# Nanobody substitutions against a DUF1491 protein

The target is a DUF1491 domain-containing protein from Hyphomonadaceae, or possibly one domain of it: MPTQIWVEALIRRAQLAGAAGFVVHAGDAARGDVVIKVADLSGGARVYVPRTGMDGCRRFAALDAQGVGPDEASADDYFNRARQRDADVWLVEIEDPQGRHFLTEPVEP

The starting binder is a 121-residue nanobody: QVQLVETGGGLVQPGGSLRLSCAASGFTFKNGYSGWARQVPGKGLEWVSYIGHDGTTFYQDSVKGRFTISRDNAKSTVYLQMNSLKPEDTAVYYCATSQIEGDRERASASWGQGTQVTVSS

Predicted structure:
């Protein structure tokens, strides 16, 4: 699945649930990596990145243990570093007061 | 402005067939994808099928061999032929078009309003 198509479904899924979603930076349409920020609109945020699970299937992991979040400023700093390191990365923001990420892949705790 | 109109939804018995149509206006297919996603009640939106400007197709595993996506460029229309329908195919089906633009600013899809497909005895 091209990265752009996957990102657009994520954003639409959020919108249909009453949240908001935005592409902050569009990366490579076919093969770009993804970084997802979920902002709770109360100063909190979490960042999710893809991981390969032990079964070879894609999962997502929150970067809480790496000191990214729970404040939005640390999440934004991570976004800026990720963009500088990889111009092909997709940076996606979900805004939801309940902090929902709307990912369909398994998310590691 | 891109406008998408879905037609062809309805009520059908298991094993039946439907053909969904998505007519696009204000849009020219170039470097992009067109297709169908569905919102299953109580579940998230998922891609069902899409077709690229180069004719490359994708089908979700649960619909492979039963559904066929096609495109008529002269009519700016995308079709989804749905055969051997099952109750689990019941959903609102949304047409989407996506363009790949070179500026890398806000990329977004255009989405239709949705058409209900109900597969029930």
């Amino acid at each position: 699945m091209p990265t752009q198509i996957w990102v657009e479904a994520l954003i639409r899924r959020a919108q249909l649930a009453g949240a908001a979603g935005f592409v902050v930076h569009a990366g490579d349409a076919a093969r770009g990596d993804v970084v997802i920020k979920v902002a709770d609109l109360s100063g909190g945020a979490r960042v999710y990145v893809p991981r390969t699970g032990m079964d070879g299937c894609r999962r997502f992991a929150a970067l809480d243990a790496q000191g990214v979040g729970p404040d939005e400023a640390s999440a934004d700093d991570y976004f800026n570093r990720a963009r500088q390191r990889d111009a092909d990365v997709w940076l996606v923001e979900i805004e939801d007061p309940q902090g929902r990420h709307f990912l369909t892949e398994p998310v590691e705790p | 402005q891109v406008q998408l109109v879905e037609t062809g939804g309805g009520l059908v018995q298991p094993g039946g067939s439907l053909r969904l149509s998505c007519a696009a206006s204000g849009f020219t297919f170039k470097n992009g994808y067109s297709g169908w996603a569905r919102q299953v009640p109580g579940k998230g939106l998922e891609w069902v099928s899409y077709i690229g400007h180069d004719g490359t197709t994708f089908y979700q595993d649960s619909v492979k061999g039963r559904f066929t996506i096609s495109r008529d460029n002269a009519k700016s229309t995308v079709y989804l032929q749905m055969n051997s329908l099952k109750p689990e195919d019941t959903a609102v089906y949304y047409c989407a078009t996506s363009q790949i633009e070179g500026d890398r600013e806000r990329a977004s899809a255009s989405w239709g309003q949705g058409t209900q497909v109900t597969v029930s005895s």

The site centres on the target's helical residues Q4, I5, W6, E8, A9, R12, R13 and L16. Around them are V23 and W90 in strands, and M1, P2, A26, A29 and T104 in loops. Numbering is sequential along each chain, with no antibody scheme.

All structures and changes in binding here are predictions, not measurements. Each variant is made from, and compared with, the incumbent, the best design so far. Substitutions are always in the binder.

## CDR3 and the N-terminal patch

What does R104T do? In CDR3, R104 lies against the target's A26, sharing a backbone hydrogen bond with it. It also bonds to the A87 backbone and forms a salt bridge with D88.

Result: The modelled interface is about unchanged, and the starting design stays. T104 only grazes A26, so the arginine's bonds appear dispensable.

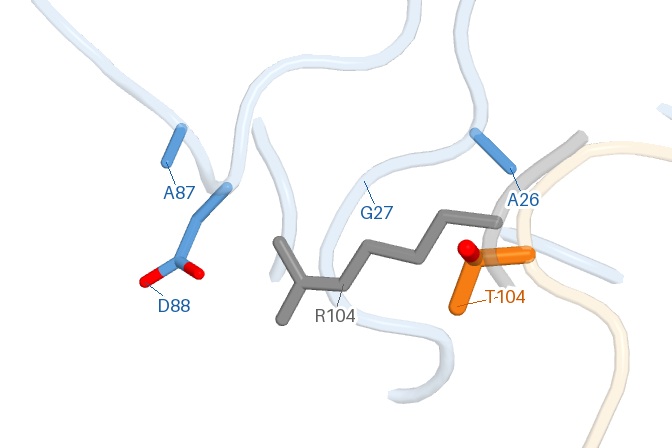
R104T beside target A26, G27, A87 and D88, with the old side chain gray, the new one orange and the target's residues blue. Here and below, any dashes link polar atoms that lie close in one sampled model; the description keeps to bonds found in a majority of the models.

How do G52F and F58W fare together in CDR2? G52 has no steady contact, while F58 rests on the target's M1.

Result: The modelled interface improves greatly, and this variant becomes the incumbent. F52 covers the target's P2 and I5, W58 stays on M1, and binder R104 loses its bonds to A87 and D88. Burying more nonpolar surface probably helps, though neither substitution is tested alone.

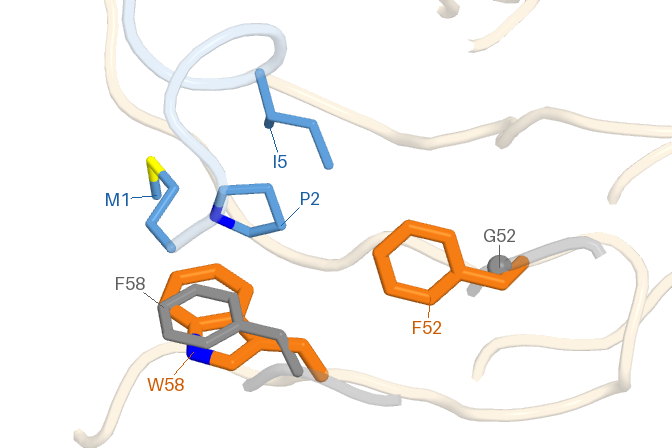
G52F and F58W with target M1, P2 and I5.

What happens with S98P? This CDR3 serine hydrogen-bonds to the target's Q4 and E8.

Result: The modelled interface deteriorates. P98 scarcely reaches either residue, and the loss of the serine's hydrogen bonds is the likely cost.

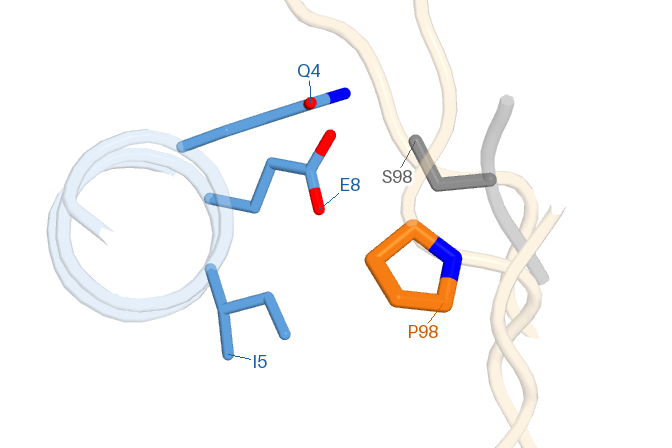
S98P with target Q4, I5 and E8.

What about Y33D with S98H? In the incumbent, Y33 of CDR1 lies against the target's I5 and E8 and hydrogen-bonds to E8, while S98 bonds to Q4 and E8.

Result: A large deterioration follows, with no reliable modelled pose. Both partners of E8 change at once, and aspartate may repel it, but the effects cannot be separated.

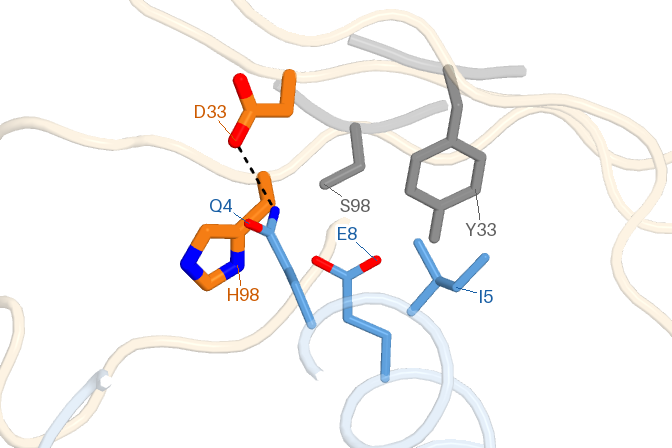
Y33D and S98H with target Q4, I5 and E8.

Does G102S matter? This CDR3 glycine just brushes the target's A26 and G27.

Result: The modelled interface holds about level, so the incumbent stays. S102 finds no lasting contact, which suggests a peripheral position.

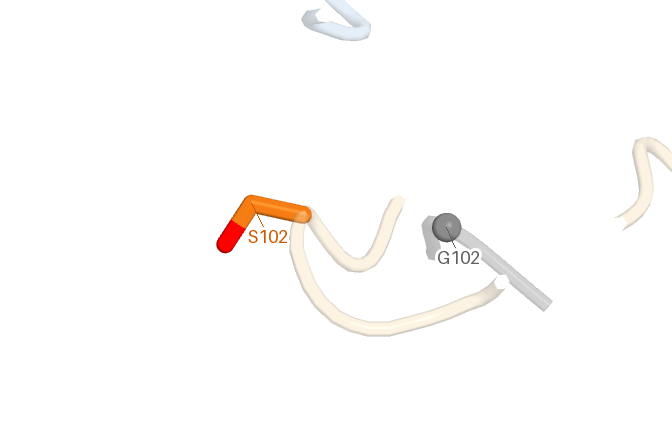
G102S, with no target residue near enough to be drawn.

## The aromatic residues and their neighbours

What comes of pairing Y50W with I100T? Y50 in CDR2 sits on the target's M1 and I5, and I100 in CDR3 lightly touches Q4 and A29.

Result: The pair makes the modelled interface deteriorate. W50 contacts P2 and I5 instead, while T100 remains marginal. The larger ring may fit less well, though I100T could contribute.

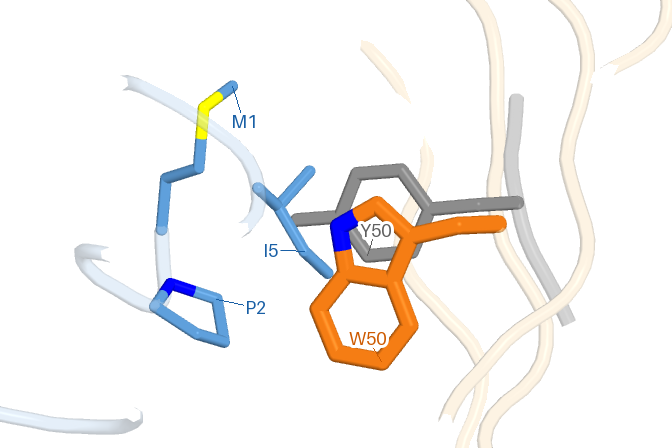
Y50W with target M1, P2 and I5.

How does the binder respond to Y33R and F52W? Y33 contacts the target's I5 and E8, and F52 covers P2 and I5.

Result: The modelled interface deteriorates sharply, and the binder cannot be placed with confidence. Two rings that meet I5 are altered, so this variant alone cannot assign the blame.

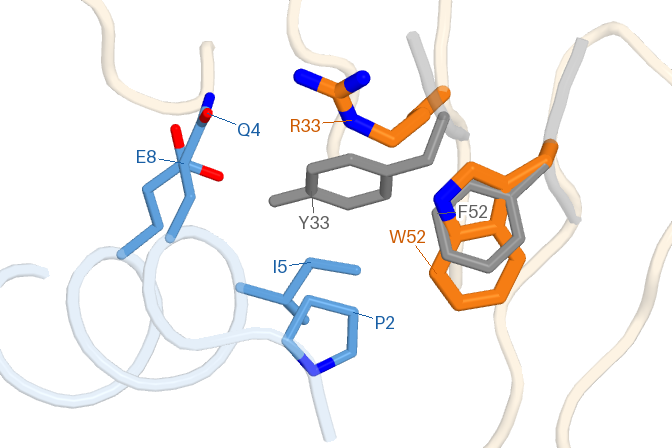
Y33R and F52W with target P2, Q4, I5 and E8.

And Y33R by itself? It replaces the ring against the target's I5 and the hydrogen bond to E8 with a flexible, positive side chain.

Result: Again the deterioration is large and the modelled pose uncertain, so Y33R is enough for the damage. Arginine could in principle pair with E8, but apparently cannot replace tyrosine's shape and packing.

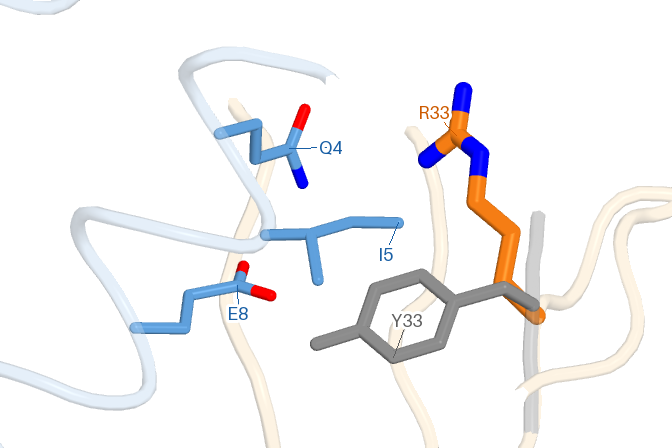
Y33R with target Q4, I5 and E8.

What if Y33R is combined with Y50W? Both tyrosines touch the target's I5, with Y33 also on E8 and Y50 on M1.

Result: No dependable pose emerges, and the modelled interface deteriorates greatly. The larger ring at 50 does not make up for Y33R.

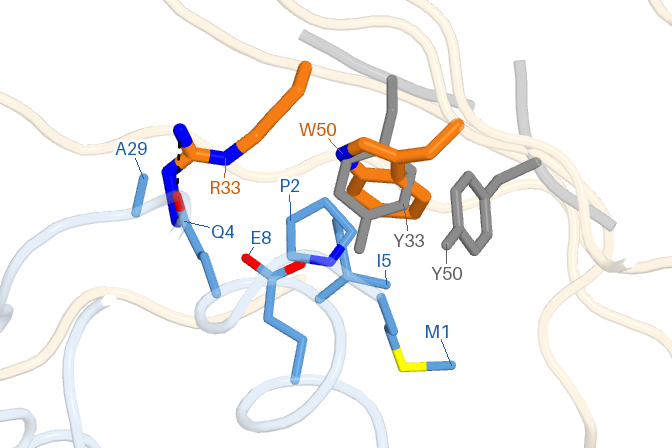
Y33R and Y50W with target M1, P2, Q4, I5, E8 and A29.

What do Y33G and E101D do together? Y33 contacts the target's I5 and E8, and the backbone of E101 in CDR3 hydrogen-bonds to Q4.

Result: The modelled interface deteriorates. Neither new residue keeps a steady contact, and the binder shifts. F52 now reaches the target's Q4 and W58 reaches P2 and I5, but framework L45 leaves R13 and L16. The missing tyrosine is a plausible cause, though it is not isolated here.

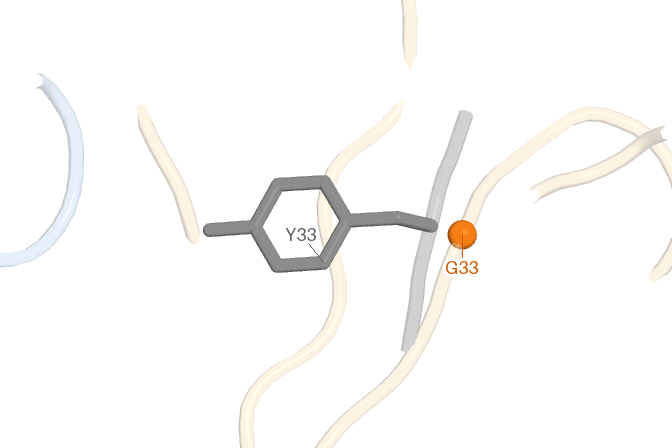
Y33G, with no target residue near enough to be drawn.

## CDR3 along the helix, and CDR2

What is the effect of S98K with A109D? S98 bonds to the target's Q4 and E8, and A109, also in CDR3, sits against E8.

Result: The modelled interface deteriorates greatly, even though K98 forms a salt bridge with E8. The bond to Q4 is gone, and D109 has no stable contact. Lysine's length or an acid near E8 may be responsible.

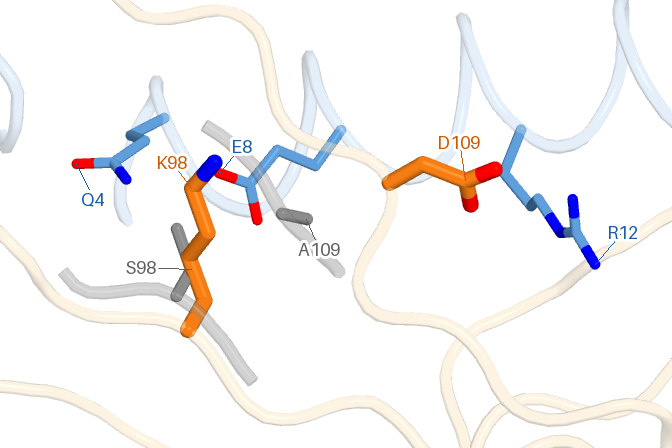
S98K and A109D with target Q4, E8 and R12.

What does R104T do in the present incumbent? With F52 and W58 in place, R104 only skims the target's A26.

Result: This time the modelled interface improves, and the variant becomes the incumbent. T104 touches A26 just as lightly, so the contacts do not explain the gain. A substitution that is neutral in one background can count in another.

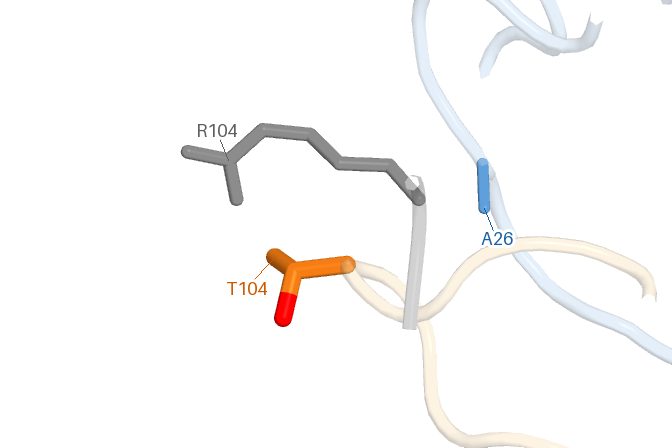
R104T beside target A26.

What does Y50F change? Y50 now lies across the target's M1, P2 and I5, and the substitution removes only its hydroxyl.

Result: The modelled interface deteriorates, although F50 meets the same residues. The hydroxyl seems to matter, but the contacts do not show why.

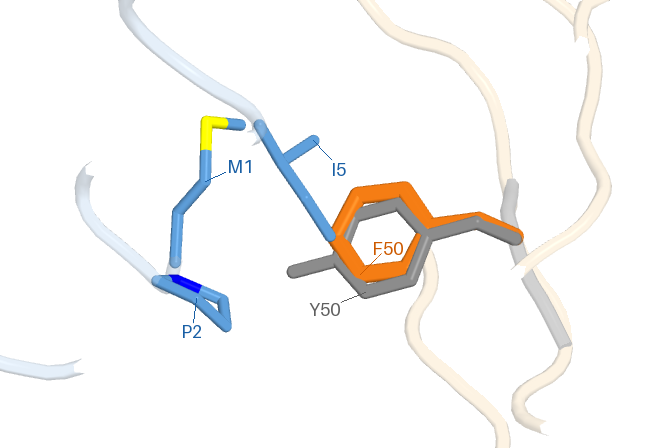
Y50F with target M1, P2 and I5.

How do H53E and A109I fare? H53 in CDR2 has no regular target contact, while A109 rests against the target's E8 and makes a backbone hydrogen bond to it.

Result: The deterioration is severe, leaving no trustworthy modelled pose. Crowding near E8 or the added negative charge could each play a part.

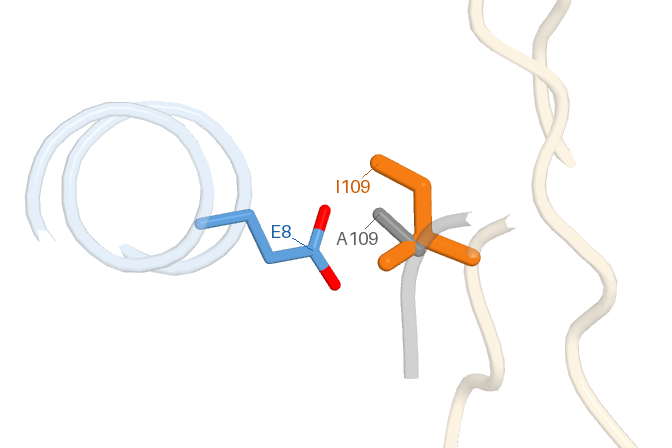
A109I beside target E8.

And A109I alone? A branched side chain replaces the methyl group next to the target's E8.

Result: The modelled interface deteriorates, though less drastically. I109 still touches E8 but loses the backbone bond, and binder A107 leaves the target's W90. The extra bulk probably displaces this stretch of CDR3, and the milder loss suggests that H53E adds harm in the pair.

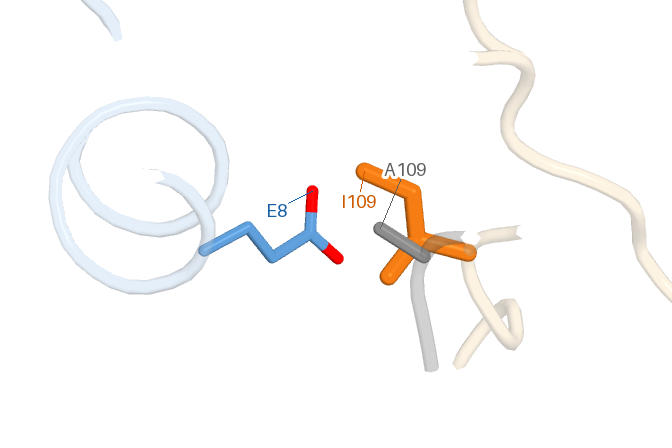
A109I on its own, beside target E8.

What does R106F bring? This CDR3 arginine makes only glancing contact with the target's V23 and A26.

Result: Little changes in the modelled interface overall, and the incumbent stays. F106 packs against Q4, V23, A26 and W90, a surface that should suit a ring, yet the added contact brings no clear predicted gain.

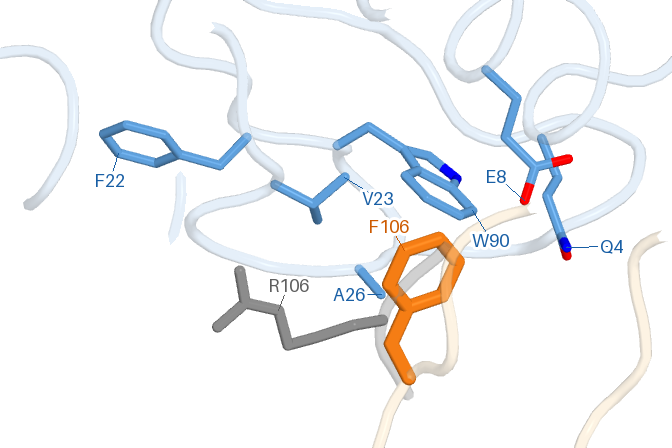
R106F with target Q4, E8, F22, V23, A26 and W90.

What about E101D alone? In this incumbent, E101 has no persistent contact with the target.

Result: The modelled interface stays much the same, and the substitution is not kept. D101 preserves the charge and just grazes the target's Q4. This points to Y33G as the cause of the earlier paired loss, although the background differs.

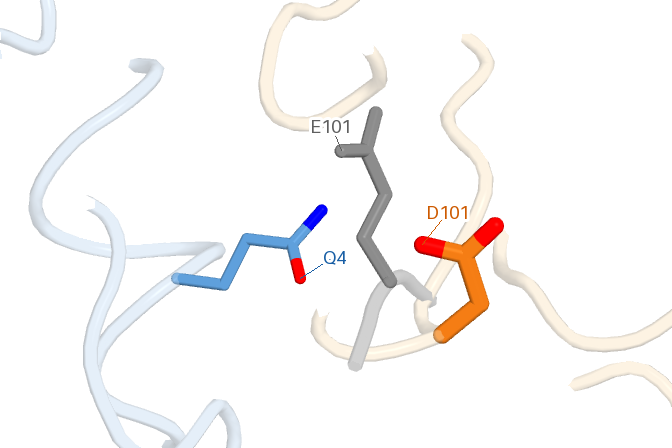
E101D beside target Q4.

What happens with A109P? The alanine both packs against the target's E8 and bonds to it through the backbone.

Result: The modelled interface deteriorates greatly. P109 touches E8 and I11 without the hydrogen bond, and the binder moves. Its Y33 and S98 gain packing on Q4, and I100 on V23. However, L45 loses its bond to R13, W58 leaves M1, and Y94 leaves L16. Like isoleucine, proline seems unable to keep the close backbone fit, and it also lacks an amide hydrogen to donate.

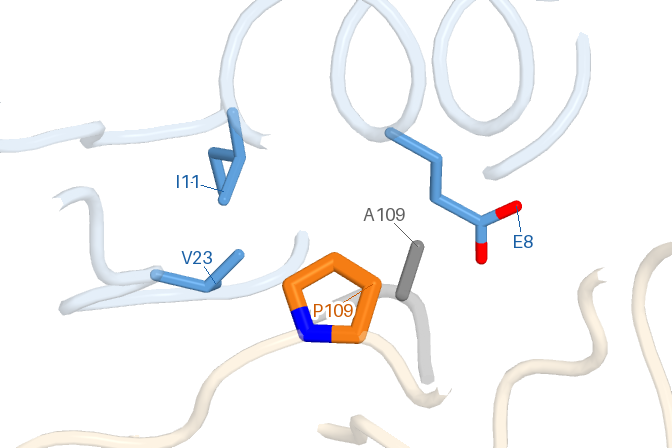
A109P with target E8, I11 and V23.

## What this target wants

The best design overall carries G52F, F58W and R104T. Its modelled interface is confident and greatly improved over the start: QVQLVETGGGLVQPGGSLRLSCAASGFTFKNGYSGWARQVPGKGLEWVSYIFHDGTTWYQDSVKGRFTISRDNAKSTVYLQMNSLKPEDTAVYYCATSQIEGDTERASASWGQGTQVTVSS

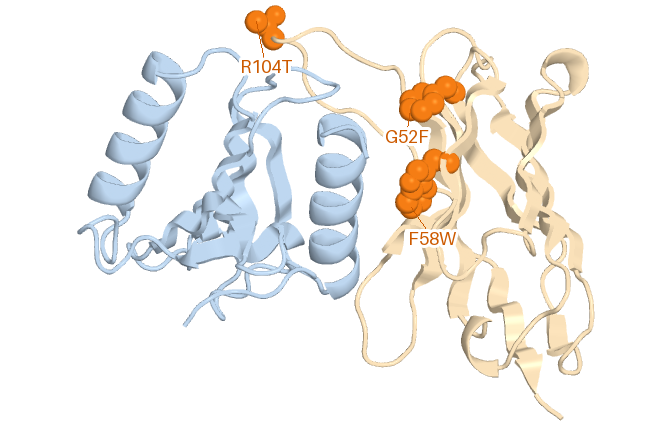
The final complex, with the target pale blue, the binder pale orange and the side chains that differ from the start as orange spheres.

The predictions favor aromatic cover over the target's M1, P2 and I5, supplied by binder W47, Y50, F52 and W58. Tyrosine is preferred to phenylalanine at 50. Y33 joins this patch to E8, packing on I5 while offering a hydrogen bond, and every variant that replaces it fares worse.

Around the target's Q4 and E8, the predictions favor small residues and a close backbone. Binder S98 bonds to both, the Q99 backbone bonds to Q4, and the S108 and A109 backbones bond to E8, while A107 reaches W90. Framework L45, Y94 and W111, which are never varied, cover the target's R12, R13 and L16.

Binder positions 101, 102 and 106 tolerate the substitutions tried, and threonine is favored at 104 once CDR2 is changed. The predictions argue against arginine at 33, proline at 98 or 109, and added bulk at 109. Variants that put new charges beside E8 all fare poorly, even when a salt bridge forms.